# Fitting a nanobody to a BLUF domain-containing protein

How can a binder cover nonpolar side chains while accommodating the charged groups beside them? That is the problem posed by this site on a BLUF domain-containing protein from Methylibium, where helix and strand surfaces meet acidic loops. All structures and changes in binding here are computed, not measured.

Target: MTTLSQFLYLSQVRGDKPFETIAEVVAEARRLNAEQSITGVLVFDGAQVCQYVEGEPGAIDALIERLVVDQRHEKLQVLHHGPLPGERRFAGWRLGYLMLDDGGDLTRFDALGGEDAIASFLEQLPWVDLEP

Starting nanobody: QVQLVESGGGLVQAGGSLRLSCAASGITLSRGPSAWYRQDPGKQRALVARISLRGRTKYDDSVKGRFTISRDNAKNTVHLQMNSLKPEDTAVYYCNAFSFKLFAEYWGQGTQVTVSS

Numbering is sequential along each chain, rather than by an antibody scheme. Every mutation is in the nanobody and is made on the working design, the best so far.

## Design 1

CDR1's R31 rests on target P132, and CDR3's F103 on target F19, I22, A23, F44 and L95. Is predicted binding worse or better with R31N and F103Y?

Result: Better, and this becomes the working design. N31 has no steady contact. Y103 packs on target A23, V26, L95 and E131 and hydrogen-bonds to R30 and E131. Its hydroxyl may suit the patch's polar rim, though neither mutation is tested alone.

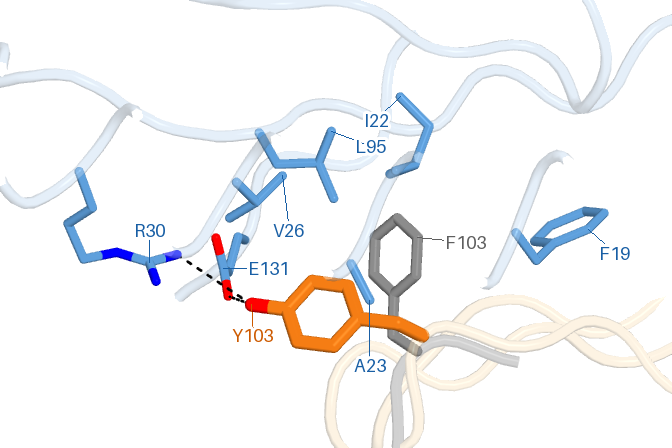
F103Y near target A23, R30 and E131, with the old side chain gray, the new one orange and target residues blue. Throughout, dashed lines are the polar contacts of just the one model drawn; the text follows the consensus of the predictions, so the two can differ.

## Design 2

In CDR3, N96 grazes target M99 and E105 lies against target F19. Are N96Y and E105Q a predicted gain or loss?

Result: Seemingly neither, so the working design stays. Y96 hydrogen-bonds to target Y97 and packs on M99, while Q105 still touches F19. The added contacts bring no clear benefit in this pairing.

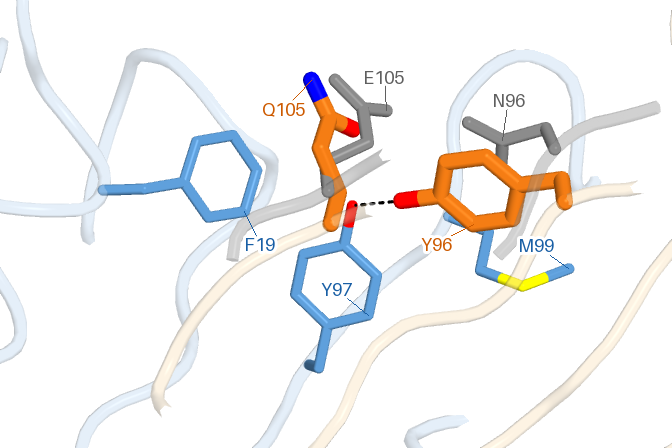
E105Q and N96Y with target F19, Y97 and M99.

## Design 3

CDR1's A35 packs on target M99, which S34 only brushes; CDR3's A104 skims target F19. How would modelled binding shift with S34E, A35T and A104S?

Result: It would likely weaken sharply. No reliable bound arrangement emerges. Larger, more polar side chains may fit poorly beside these nonpolar residues.

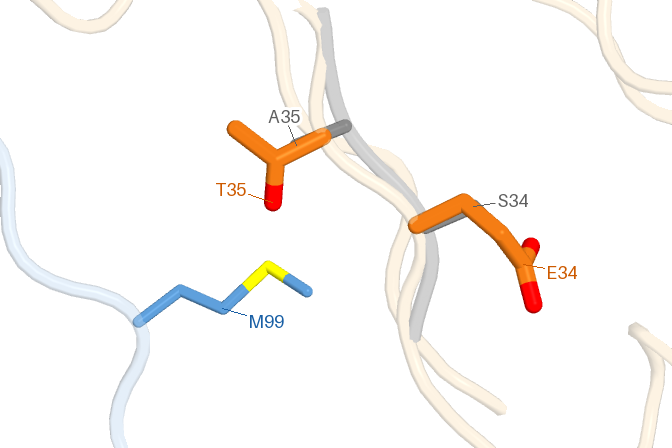
A35T and S34E near target M99, overlaid on the working design's pose.

## Design 4

CDR1's P33 sits against target Y97, M99 and D129, while S34 grazes M99 and CDR2's S52 grazes D129. With P33F, S34N and S52L, is the nanobody predicted to become less sticky?

Result: Yes, much less, and its placement is uncertain. Added bulk may crowd the interface, or losing proline may loosen the loop.

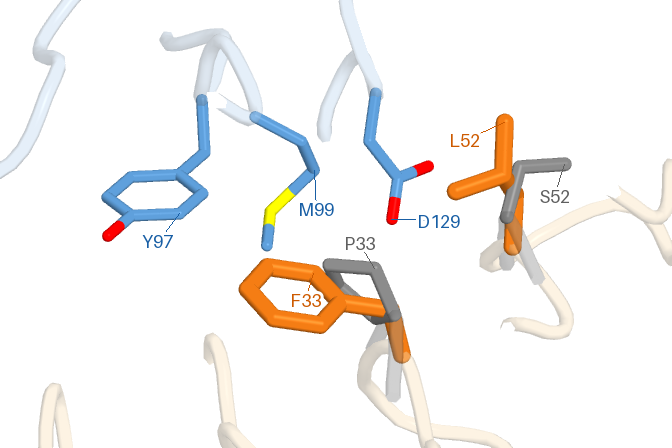
P33F and S52L with target Y97, M99 and D129.

## Design 5

In CDR2, L53 touches target P132 and bonds through its backbone to D129; R56 bonds to target P126's backbone and packs on W127. Y103 spans the nonpolar patch and its rim. Do L53I, R56W and Y103V make a stronger or weaker predicted binder?

Result: A stronger one, now the working design. I53 keeps both contacts and also packs on target D129, while W56 rests on P126. V103 gives up tyrosine's hydrogen bonds and nestles against target I22, A23, V26 and L95, and nanobody F100 gains target G96. Compact valine may let CDR3 settle better, but the three mutations share the credit.

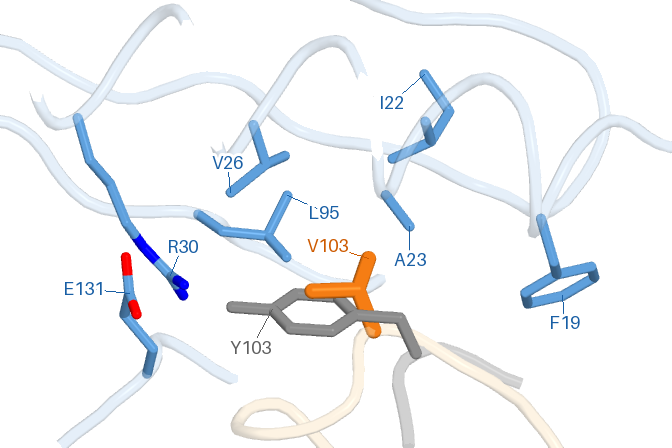
Y103V among target I22, A23, V26 and L95.

## Design 6

S52 lies at the edge of target D129, and CDR3's F98 packs on target F19 and Y97. Is predicted binding worse or better with S52F and F98E?

Result: Far worse, with no convincing complex. Burying a carboxylate against two aromatic rings is probably costly, and F52 may add crowding.

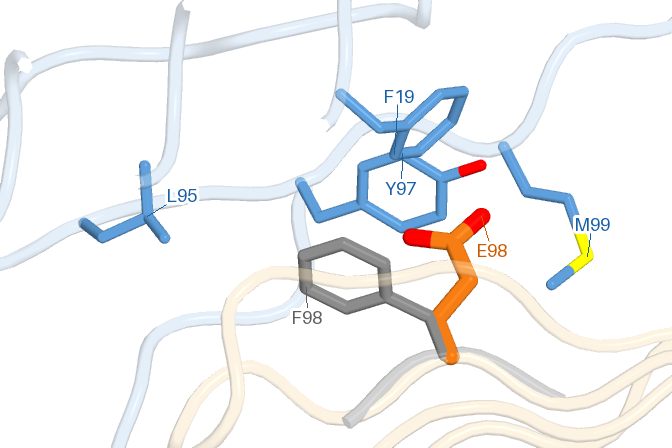
F98E near target F19 and Y97, overlaid on the working design's pose.

## Design 7

S34, S52 and CDR3's L102 make only glancing contact with target M99, D129 and A23, respectively. Are S34N, S52G and L102F a computed gain or loss?

Result: Seemingly a wash, and none is kept. All three contacts stay marginal. This tolerance of N34 points suspicion in design 4 toward P33F or S52L.

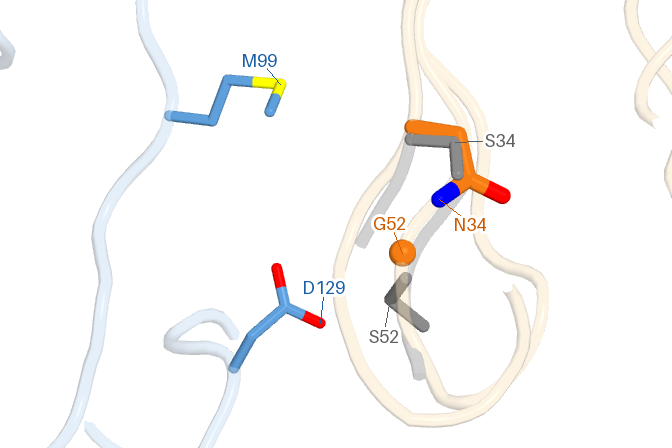
S34N and S52G with target M99 and D129.

## Design 8

S34 brushes target M99, and CDR2's R54 brushes target D129. How would predicted binding shift with S34D and R54Q?

Result: It would probably not shift, so the working design stays. D34 remains peripheral and Q54 has no lasting contact. Neither side chain appears to contribute much.

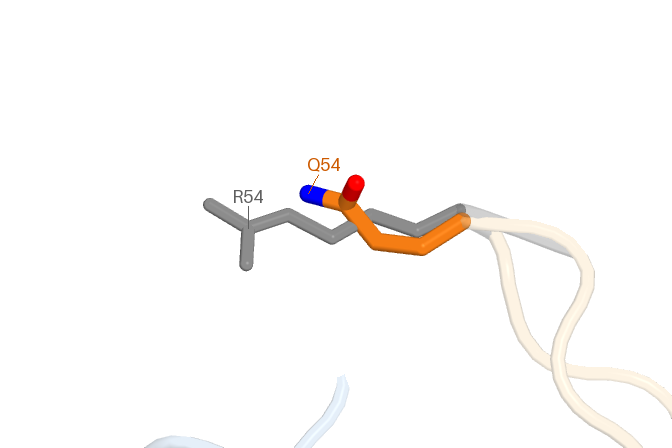
R54Q, with no target residue close enough to draw.

## Design 9

P33 packs on target Y97, M99 and D129, and E105 on target F19. With P33K and E105F, is the nanobody expected to become less sticky?

Result: Yes, much less. K33 forms salt bridges with target D102 and D129 but leaves Y97, which F105 now reaches. Nanobody R50 and K58 gain polar contacts, yet A35 and L47 lose their packing and I53 loses its backbone bond. The new charge pairs may pull the interface out of register.

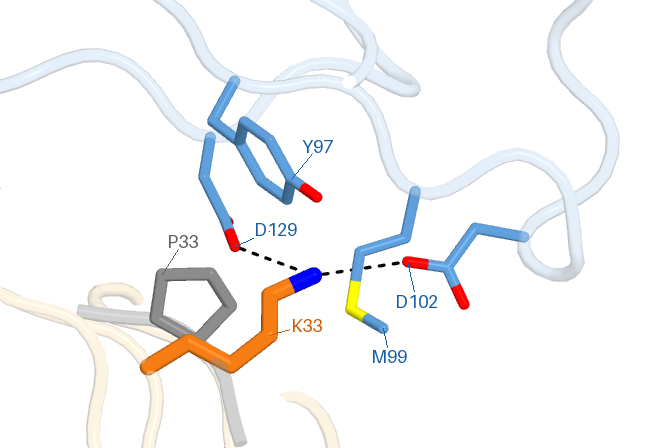
P33K with target Y97, M99, D102 and D129.

## Design 10

S34 grazes target M99, F98 meets target F19 and Y97, and V103 fills the patch around target V26. Do S34G, F98N and V103E make a stronger or weaker modelled binder?

Result: A far weaker one, lacking a dependable placement. An amide and a carboxylate probably cannot replace two hydrophobic anchors.

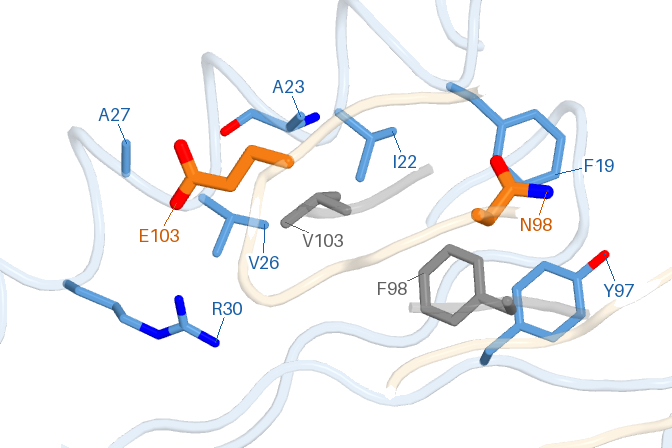
V103E and F98N with target F19, I22, V26 and Y97.

## Design 11

N96 just reaches target M99, while F98 lies against target F19 and Y97. Is predicted binding worse or better with N96I and F98Y?

Result: Far worse. Y98 keeps both aromatic partners and adds target M99, but I96 has no steady contact and nanobody A35 loses M99. The hydroxyl may be hard to bury, or isoleucine may disturb the loop's base; the contacts do not settle it.

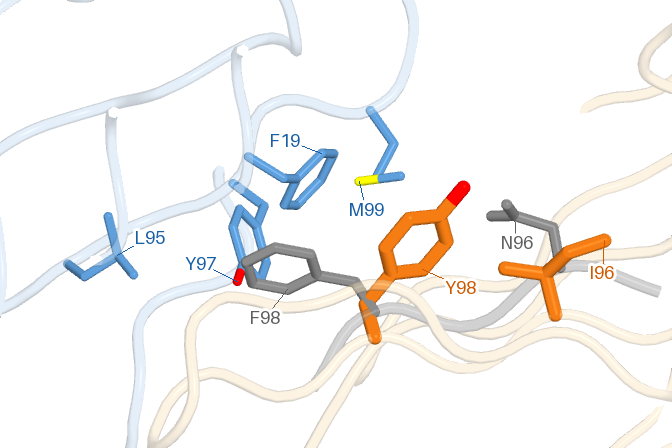
F98Y and N96I with target F19, Y97 and M99.

## Design 12

W56 rests on target P126, and N96 skims target M99. Are W56R and N96Y a predicted gain or loss?

Result: Seemingly a gain, and this becomes the working design. R56 regains its bond to target P126's backbone. Y96 hydrogen-bonds to target Y97 and packs on M99, which framework Y37 now touches too. Since N96Y was neutral alongside E105Q, the benefit may come from arginine or depend on the surrounding residues.

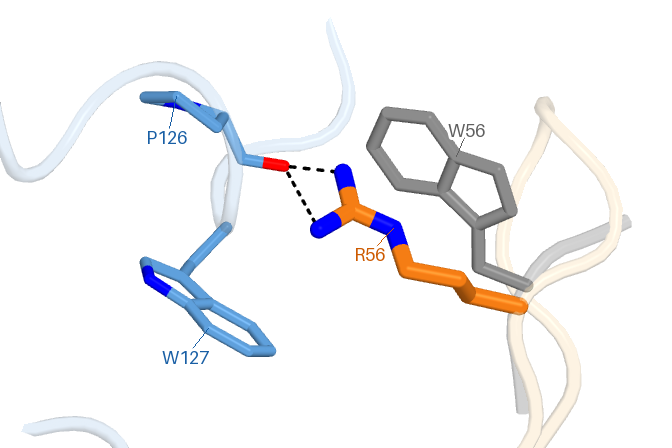
W56R beside target P126 and W127.

## Design 13

P33 now packs on target Y97 and D129, and R56 bonds to target P126. How would modelled binding shift with P33I and R56K?

Result: It would likely weaken. I33 keeps proline's partners, but K56 has no steady contact. Nanobody Y37 gains target D101, while I53 loses D129 and Y96 loses its hydrogen bond. Proline's rigidity may help align these neighbours, and lysine may substitute poorly for arginine.

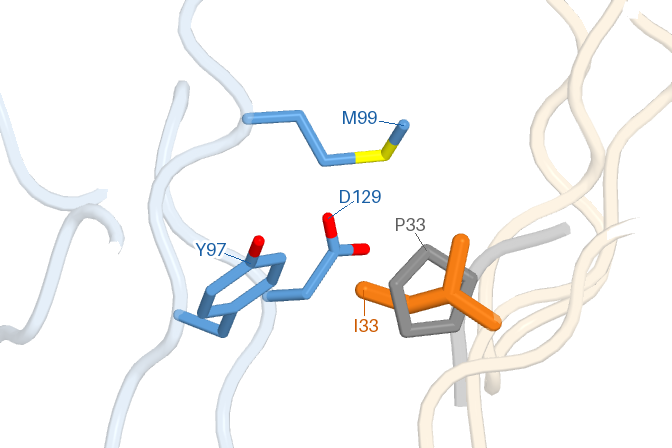
P33I with target Y97, M99 and D129.

## Design 14

Y96 engages target Y97 and M99. CDR3's F100 packs on target L95, G96, Y97, D129, L130 and E131, and its backbone bonds to R30. With Y96L and F100M, is the nanobody predicted to become less sticky?

Result: Yes, less sticky. M100 retains all those partners except D129, and nanobody K101 gains a backbone bond to target R30. L96, however, hardly reaches target M99; nanobody Y37 loses M99 and I53 loses P132. Aliphatic chains probably fill these spaces less well than rings.

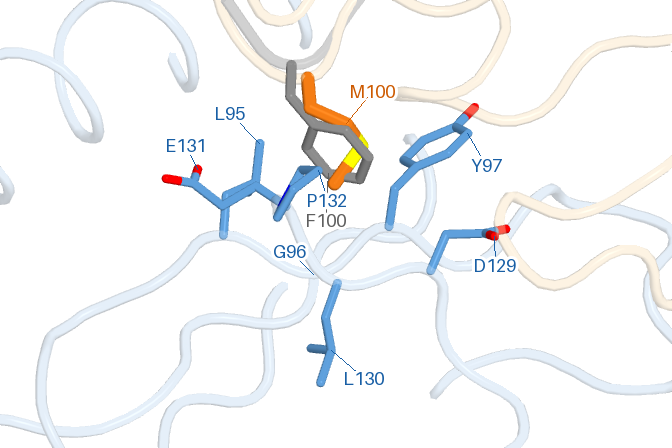
F100M among target L95, Y97, D129 and L130.

## Design 15

F98 and E105 both touch target F19, F98 also meets Y97, and V103 covers target I22, A23, V26 and L95. Do F98K, V103M and E105D make a stronger or weaker predicted binder?

Result: A much weaker one, with no trustworthy docking. Lysine's charge amid nonpolar residues is a plausible cause, though the other mutations may contribute.

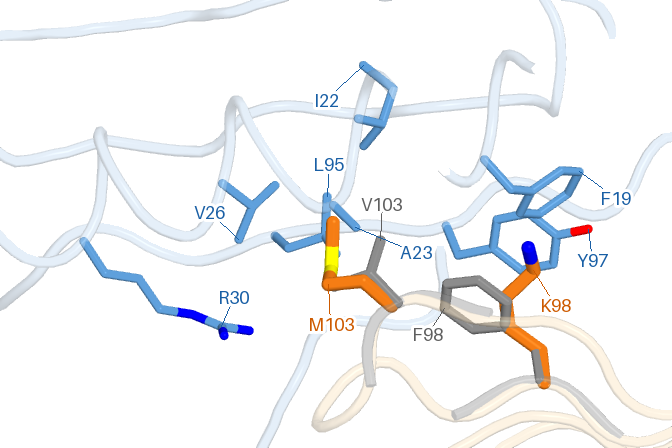
V103M and F98K near target F19, V26 and Y97, overlaid on the working design's pose.

## Design 16

I53 packs on target D129 and P132 and bonds to D129 through its backbone. F100 lies between the target's strand and terminal loop. Is computed binding worse or better with I53P and F100N?

Result: Far worse. P53, lacking a backbone NH, loses the hydrogen bond, and P132 is lost too. N100 bonds to the backbones of target L95 and D129 but packs only on L95 and E131. Those bonds seem insufficient to offset the losses.

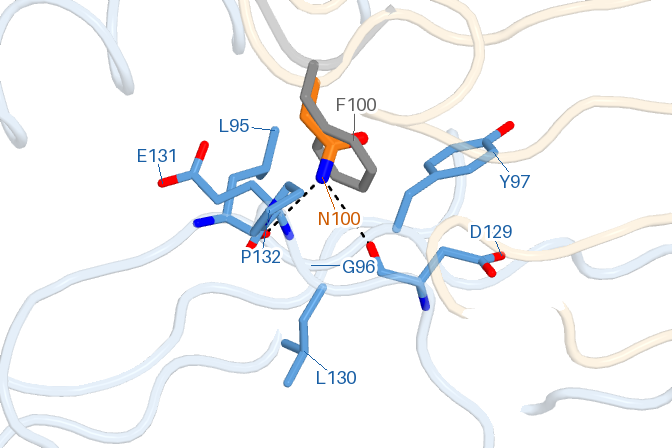
F100N with target L95, Y97, D129 and E131.

## Design 17

CDR2's K58 forms a salt bridge with target D101, while F100 and V103 both pack around target L95. Are K58L, F100W and V103N a predicted gain or loss?

Result: Seemingly a large loss, with no credible complex. Leucine cannot pair with aspartate, tryptophan may be too large, and asparagine likely suits the nonpolar patch poorly.

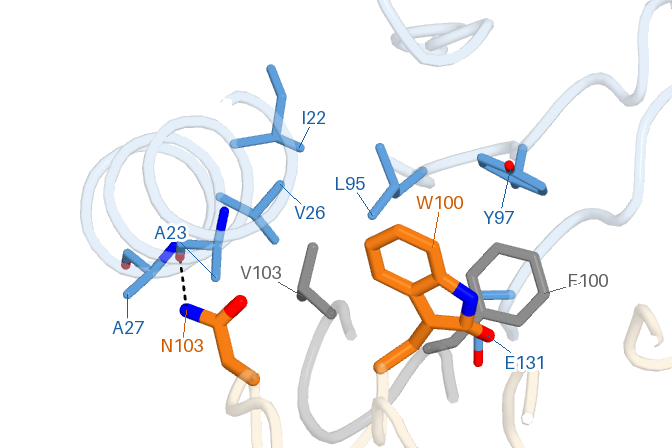
F100W and V103N with target V26, L95, Y97 and E131.

## Design 18

F98, F100 and V103 together cover target F19, I22, A23, V26, L95 and Y97. How would predicted binding shift with F98L, F100H and V103E?

Result: It would likely weaken greatly, and the binding position is unresolved. Smaller or more polar replacements probably dismantle the hydrophobic centre.

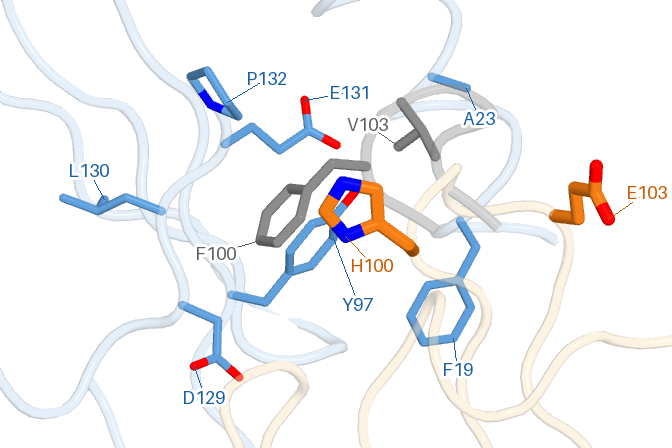
F100H and V103E with target F19, A23, Y97 and L130.

## What this target wants

Design 12 is the best overall, carrying R31N, L53I, N96Y and F103V. Its modelled interface is confident, and its predicted binding is far better than the starting nanobody's.

Final nanobody: QVQLVESGGGLVQAGGSLRLSCAASGITLSNGPSAWYRQDPGKQRALVARISIRGRTKYDDSVKGRFTISRDNAKNTVHLQMNSLKPEDTAVYYCYAFSFKLVAEYWGQGTQVTVSS

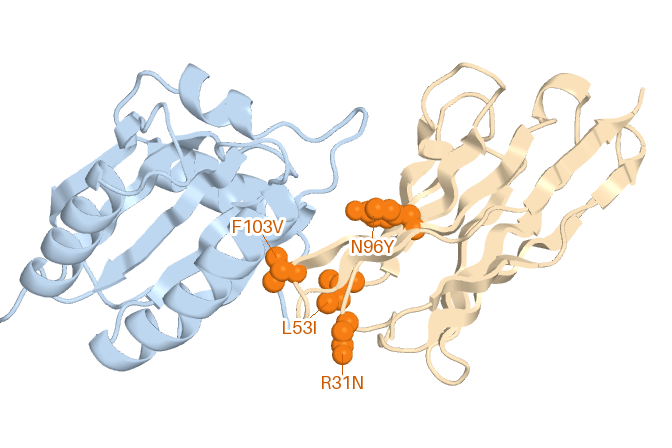
The final complex, with the target pale blue, the nanobody pale orange and side chains that differ from the start as orange spheres.

The predictions favor a hydrophobic CDR3 centre: F98 against target F19 and Y97, F100 between target L95 and L130, and compact V103 on target I22, A23 and V26. Around it, they favor P33 on target Y97, small A35 and aromatic Y96 beside target M99, and I53 with its backbone NH available to target D129. At the edge, R56 bonds to target P126, while R50 and K58 pair with target D129 and D101.

Nanobody positions 34, 54 and 102 tolerate the modest changes in designs 7 and 8. The predictions discourage charge or small polar groups in the hydrophobic centre, bulk at 52, and replacing P33 or F98, although these lessons all come from combined mutations. Extra salt bridges and hydrogen bonds do not appear to repay disrupted packing.